Biochemist: A lone tryptophan sits in a loop at the binding site of our target, a lipoyl-binding domain-containing protein from Bacillus taeanensis.

The target is: MKQVIEALYSPCHGKVEEVYVKLGAYVYEWEKLFVIRTTEQIEEVSIGISGKISKLNIQKGDIVNPDMILAELEDDFVISGSD

The starting 94-residue minibinder is: SAEKALSILKILIDELEKEAKKATSQDEFKILDKKYHNYREMLKIILLKNADDSSIVSKTKNLYKKLFIIISDLYLRLNPGSSAVAGIGLRIVQ

In silico complex, binder last:
Amino acid sequence: MKQVIEALYSPCHGKVEEVYVKLGAYVYEWEKLFVIRTTEQIEEVSIGISGKISKLNIQKGDIVNPDMILAELEDDFVISGSD
Amino acid sequence: SAEKALSILKILIDELEKEAKKATSQDEFKILDKKYHNYREMLKIILLKNADDSSIVSKTKNLYKKLFIIISDLYLRLNPGSSAVAGIGLRIVQ
């Protein structure tokens, strides 16, 4: 059975200051899920999709960059690709 | 066909981009957000149905990224309380 997974990438280089979600949580689009501190400011990071967090790769204190996946969402939880 | 569907979606997404650049209100955002979700769903269906065709998969992922950038840039412009939107990438798991 095929499944679509959404990977969420960091928007910037910085240090994770807050993570507001846990593995298994359902999140809604435009929710603020992370706070990342850059050298110039604090970035409140929103998401543009909804879904269940199936993988959470970061915690407070981690250093991140735009190549890094912060979390994965199970897309077919909301989409009918699962029978 | 998948290529025809992607050609149509490219036109729709290009039109959405023009609308997004002009949008100034939350009411306009809500309308464009619905289009974003509709086009997003269509792209996911195309991806799932054509997972074995590397050309279709590549084209679909590129349109998906473009679509997401359009709506996220609009969101950030209209909602200054949010300072960033996470990037996305689609993956198929078999």

Structural biologist: Every structure and binding outcome we discuss is computed, not measured. Each variant is compared with the baseline, the best design so far.

Biochemist: Should the binder combination p.Arg40His, p.Gly87Ala and p.Gln94Lys be avoided?

Structural biologist: Yes, predicted binding drops. Arg40, in helix 2, forms salt bridges with target Glu6 and Asp75 and rests against Ile49; histidine manages only a hydrogen bond to Glu6. Ala87 preserves strand pairing with target Tyr9, while terminal Lys94 leaves target Lys2. The lost bridges are plausible culprits, but no mutation is isolated.

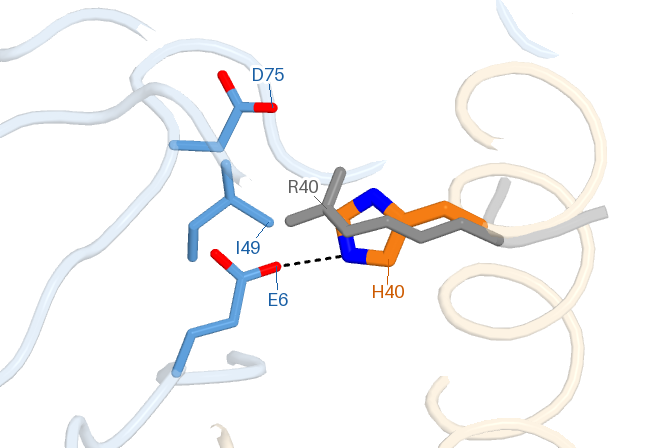
Binder p.Arg40His, old side chain gray and new orange, with target Glu6, Ile49 and Asp75 in blue. Here and below, any dashes link polar atoms that lie close in one sampled model; only those that persist from model to model count as bonds in the text.

Biochemist: Is it correct that p.Gly81Asn outperforms the baseline?

Structural biologist: No, predicted performance is on par. This loop position only grazes target Lys32, and asparagine adds just a brush with target Glu44, apparently too little to matter.

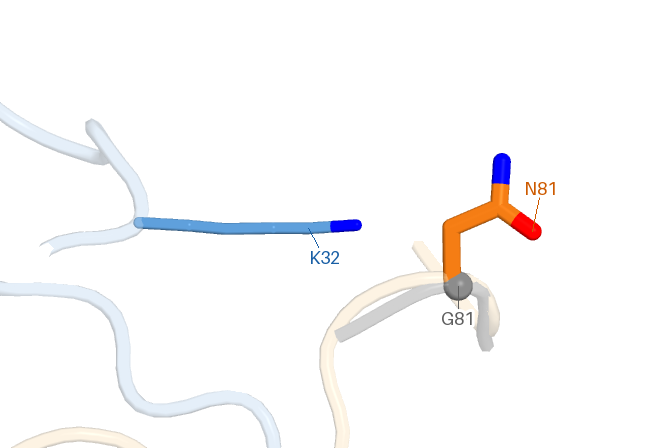
Binder p.Gly81Asn with target Lys32.

Biochemist: What is the binding consequence of p.Gly87Phe, p.Arg91Lys and p.Gln94Asn?

Structural biologist: Negligible, as modelled. In the binder's strand, Phe87 adds packing against target Tyr9. Lys91 retains the salt bridge to target Glu72 and lies against Ile5 and Ala7, while Asn94 hardly reaches target Lys2. The extra packing brings no net benefit.

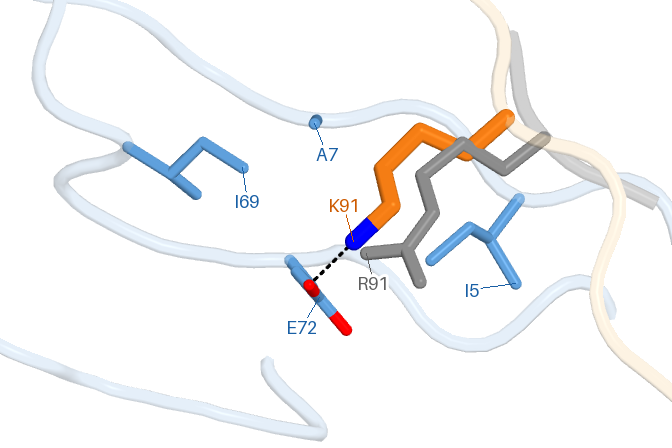
Binder p.Arg91Lys with target Ile5, Ala7, Ile69 and Glu72.

Biochemist: Could p.Asp33His give a tighter hold?

Structural biologist: No, the predicted hold stays similar. Asp33, in helix 2, places a negative charge near target Glu29. Histidine instead touches and hydrogen-bonds to that glutamate, so the original repulsion seems to cost little.

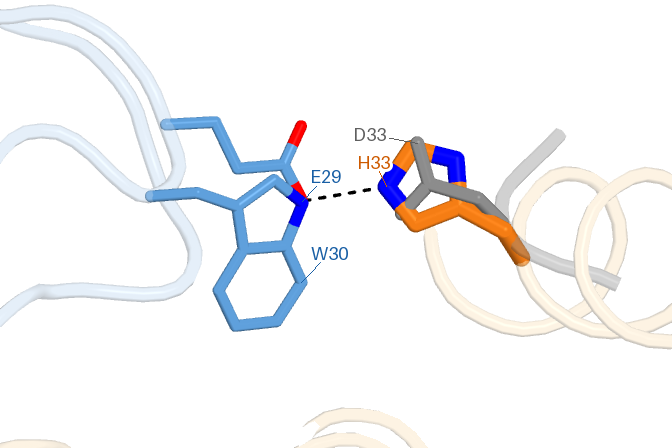
Binder p.Asp33His with target Glu29 and Trp30.

Biochemist: What's the verdict on p.Arg40Leu, p.Tyr64Pro and p.Ser83Glu?

Structural biologist: Unfavourable, with weaker predicted binding. Leu40 forfeits the salt bridges. Pro64 loses tyrosine's hydrogen bond and packing with target Glu6, and may distort helix 3. Loop residue Ser83 hydrogen-bonds to target Glu43 and the Glu44 backbone, whereas glutamate sets like charges together. Any of these could hurt.

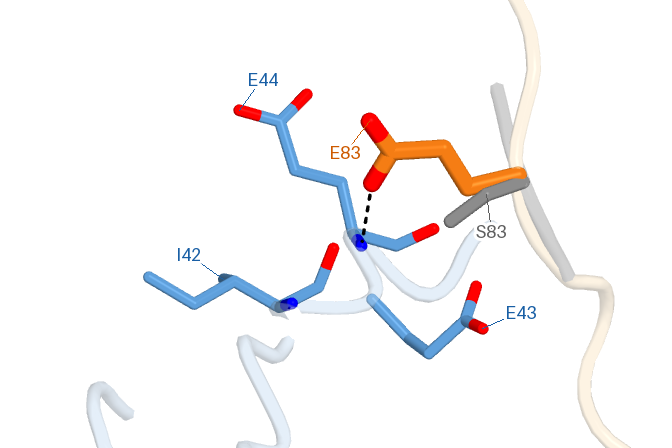
Binder p.Ser83Glu with target Ile42, Glu43 and Glu44.

Biochemist: What impact does p.Asp33Gln have on binding strength?

Structural biologist: Computed strength is essentially unaffected. Like histidine, glutamine replaces repulsion from target Glu29 with a hydrogen bond, without evident reward. The starting design remains the baseline.

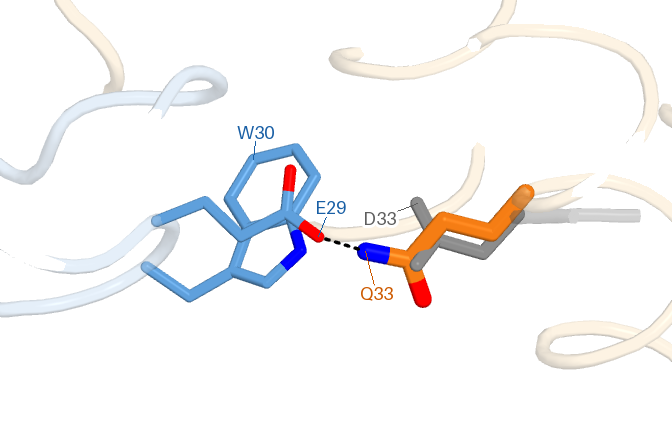
Binder p.Asp33Gln with target Glu29 and Trp30.

Biochemist: Should p.Arg91Ile be avoided?

Structural biologist: No, it boosts predicted binding and joins the baseline. Isoleucine gives up the salt bridge to target Glu72, keeps backbone pairing with Ile5 and settles against Ala7. Beta-branched side chains favour strands, so it may steady the pairing while suiting this nonpolar patch.

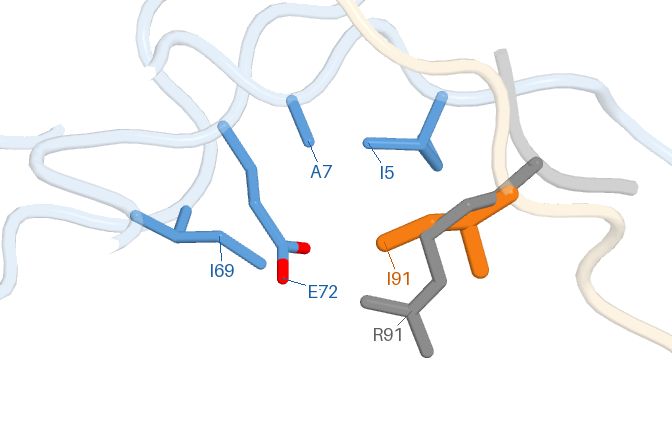
Binder p.Arg91Ile with target Ile5, Ala7, Ile69 and Glu72.

Biochemist: Does p.Gly87Met outperform that new baseline?

Structural biologist: No, it is predicted to underperform. Methionine keeps the backbone bond to target Tyr9 but adds no packing of its own. Elsewhere contacts shift, with binder Ile45 leaving target Phe77. The cause is unclear; bulk alone seems insufficient, since phenylalanine is tolerated here in combination.

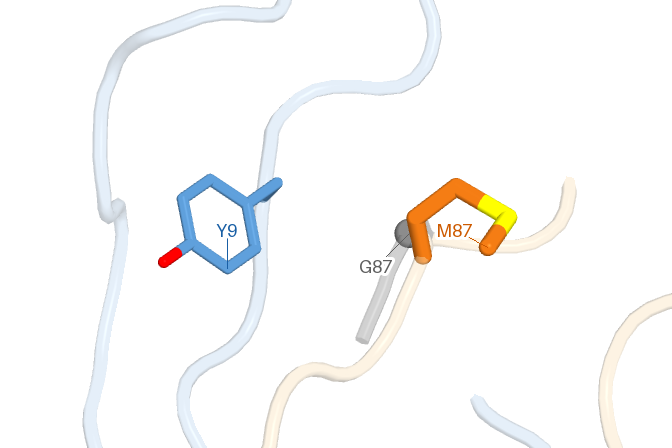
Binder p.Gly87Met with target Tyr9.

Biochemist: Give me a verdict on the effect of p.Tyr64Trp.

Structural biologist: Decline, and the predicted drop is large. Tryptophan still leans on target Glu6 but loses tyrosine's hydrogen bond to it. That suggests the carboxylate needs a well-placed hydroxyl more than a bigger ring.

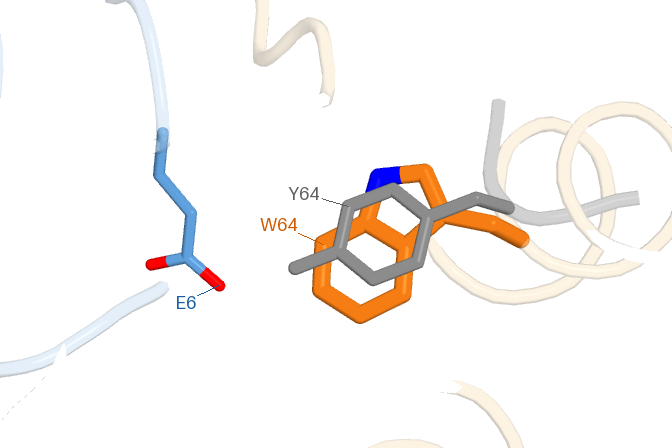
Binder p.Tyr64Trp with target Glu6.

Biochemist: Could p.Asp33Asn, p.Gly87Met and p.Gln94Asn together tighten the hold?

Structural biologist: No, the modelled hold is looser. Asn33 gains a hydrogen bond to target Glu29, Met87 merely maintains pairing with target Tyr9, and Asn94 skims the target's first residues. Met87 is unfavourable alone, so it may contribute here.

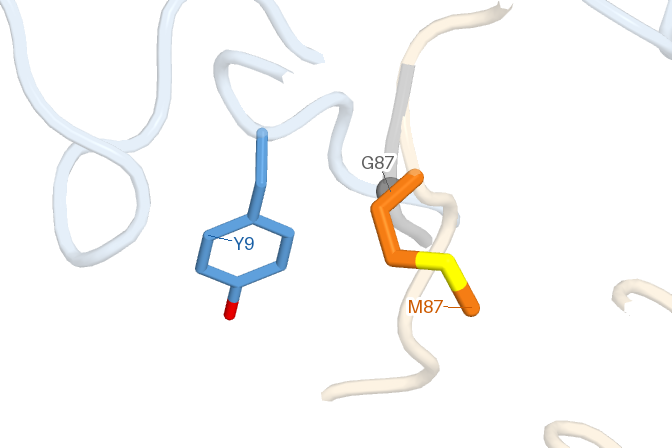
The binder's p.Gly87Met mutation beside target Tyr9.

Biochemist: What's the verdict on p.Glu15Lys, p.Glu41Lys and p.Phe68Thr?

Structural biologist: Favourable: predicted binding improves greatly, and all three enter the baseline. Position 15, in helix 1, has no lasting target contact either way. Lys41, in helix 2, lies against target Phe77 as glutamate does, and Thr68, in helix 3, gives up phenylalanine's contact with target Ile47. Binder Tyr36 shifts from target Gly48 to Ile49, which binder His37 also meets, and binder Lys44 gains packing against target Glu6. Swapping acids for lysines plausibly suits this acidic target, but no single mutation can take the credit.

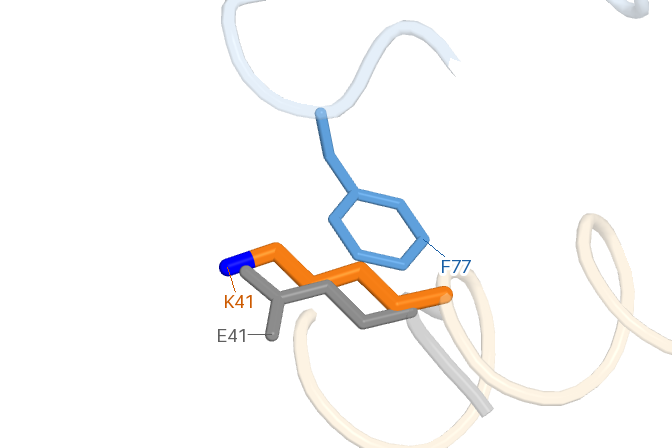
Binder p.Glu41Lys with target Phe77.

Biochemist: How does p.Ile92Trp affect binding strength?

Structural biologist: Predicted strength decreases sharply. This strand position keeps its contact with target Lys2 and adds Val4. However, binder Leu48 loses target Lys2, and binder Ile88 loses target Leu8 and Ile47. The large ring may gain its contact by disturbing packing elsewhere.

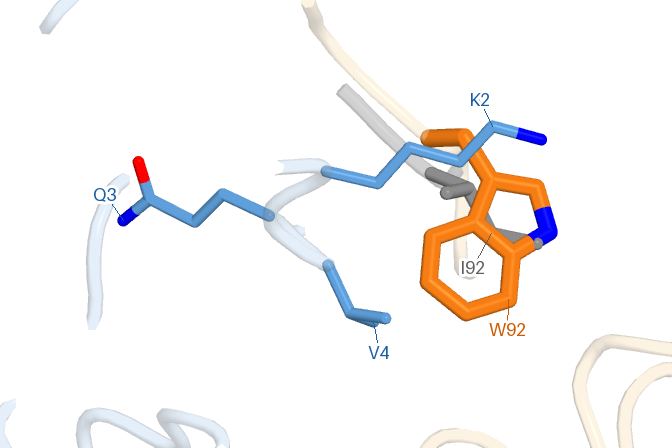
Binder p.Ile92Trp with target Lys2, Gln3 and Val4.

Biochemist: Should the combination p.Arg40Met, p.Ala86Gln and p.Ile91Leu be avoided?

Structural biologist: Yes, predicted binding falls steeply. Met40 still touches target Ile49 but cannot form salt bridges. Gln86, in the loop before the strand, loses the backbone bond to target Ser46. Leu91 trades backbone pairing with target Ile5, and packing against Ile5, Ala7 and Glu72, for contact with Val4. Both charge pairing and strand pairing suffer, and their shares cannot be separated.

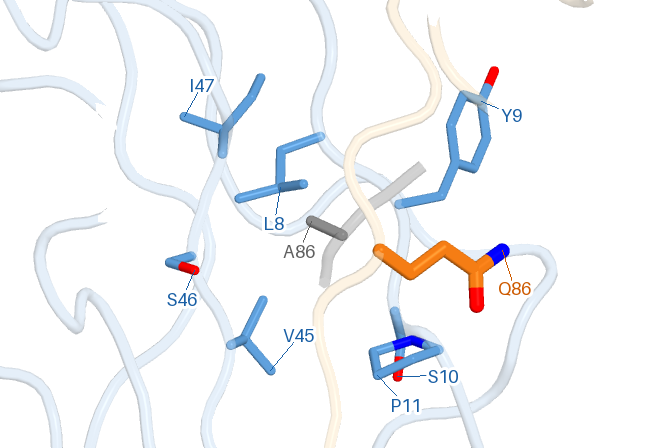
Binder p.Ala86Gln with target Leu8, Tyr9, Ser10, Pro11, Val45, Ser46 and Ile47.

Biochemist: Is it fair to say p.Arg40His alone outperforms the baseline?

Structural biologist: No, it is predicted to underperform by a wide margin. Histidine touches target Ile49 and hydrogen-bonds to Glu6, but the salt bridges to Glu6 and Asp75 vanish, as does binder Tyr64's hydrogen bond. This isolates position 40 and suggests that arginine's reach and charge matter, consistent with the leucine and methionine variants.

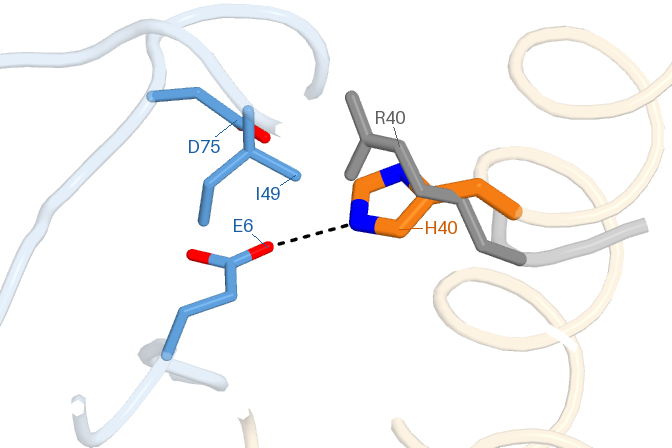
Binder p.Arg40His with target Glu6, Ile49 and Asp75.

Biochemist: What follows from p.Ile71Leu, p.Val85Phe and p.Leu90Phe?

Structural biologist: Decline, a large one in the predictions. Leu71, in helix 3, turns a glancing contact with target Trp30 into packing. Phe85 in the loop still meets that tryptophan, and Phe90 in the strand still meets target Val4 and Glu6. Meanwhile binder Lys44 loses its salt bridge to target Glu6. The rings find no new partners and may crowd their neighbours, though the responsible mutation is unknown.

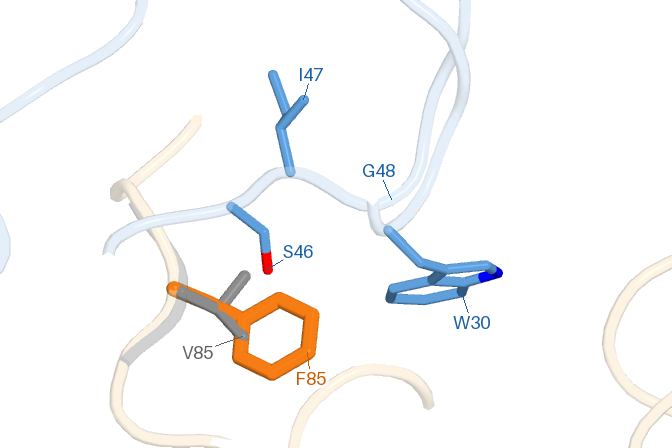
Binder p.Val85Phe with target Trp30, Ser46, Ile47 and Gly48.

Biochemist: Could p.Val93Tyr give a tighter hold?

Structural biologist: No, the expected hold stays similar, so valine stays. Tyrosine preserves backbone pairing with target Gln3 and contact with Ile5, adding packing and a hydrogen bond with Glu72. Binder Ile91 loses its own contact with that glutamate, perhaps cancelling the gain.

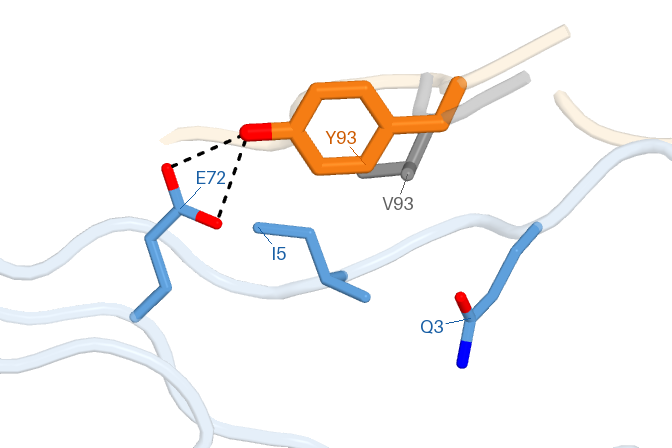
Binder p.Val93Tyr with target Gln3, Ile5 and Glu72.

Biochemist: Which design is best overall?

Structural biologist: The one carrying p.Glu15Lys, p.Glu41Lys, p.Phe68Thr and p.Arg91Ile. It is predicted to bind far better than the start, with a confidently modelled interface.

Its sequence is: SAEKALSILKILIDKLEKEAKKATSQDEFKILDKKYHNYRKMLKIILLKNADDSSIVSKTKNLYKKLTIIISDLYLRLNPGSSAVAGIGLIIVQ

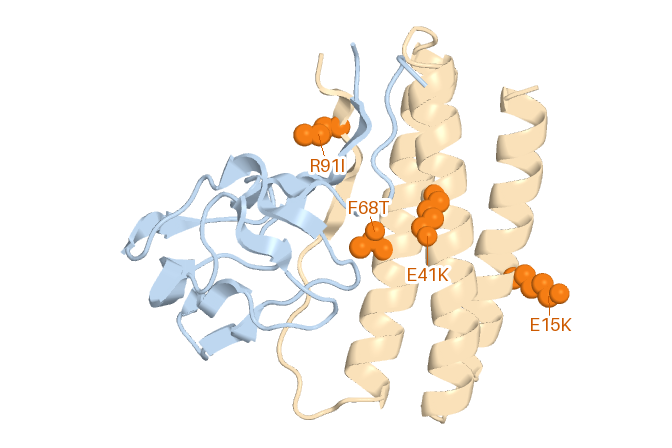
The final complex, with the target pale blue, the binder pale orange and side chains that differ from the start as orange spheres.

Biochemist: So what does this target want from a binder?

Structural biologist: The predictions favour a binder strand whose residues 87, 89, 91 and 93 pair with the backbone of target Tyr9, Ala7, Ile5 and Gln3, preceded by a loop that bonds to target Glu44 and Ser46. Isoleucine suits binder position 91 better than arginine. Around target Glu6 and Asp75, they favour long, positive side chains at binder positions 40 and 44, with Tyr64 donating a hydrogen bond to Glu6. Nonpolar contacts complete the interface: binder Phe29, Tyr75 and Val85 cover target Trp30, binder Ile88 meets target Leu8, Ile47 and Ile49, and binder Ile45 and Leu48 meet target Ile79. Binder Lys15, Lys41 and Thr68 are favoured as a set.

They argue against replacing the binder's Arg40 or Tyr64, disrupting its backbone pairing, placing methionine at 87 or tryptophan at 92, or combining Leu71 with Phe85 and Phe90. Extra hydrogen bonds from binder positions 33 and 93 bring no predicted gain.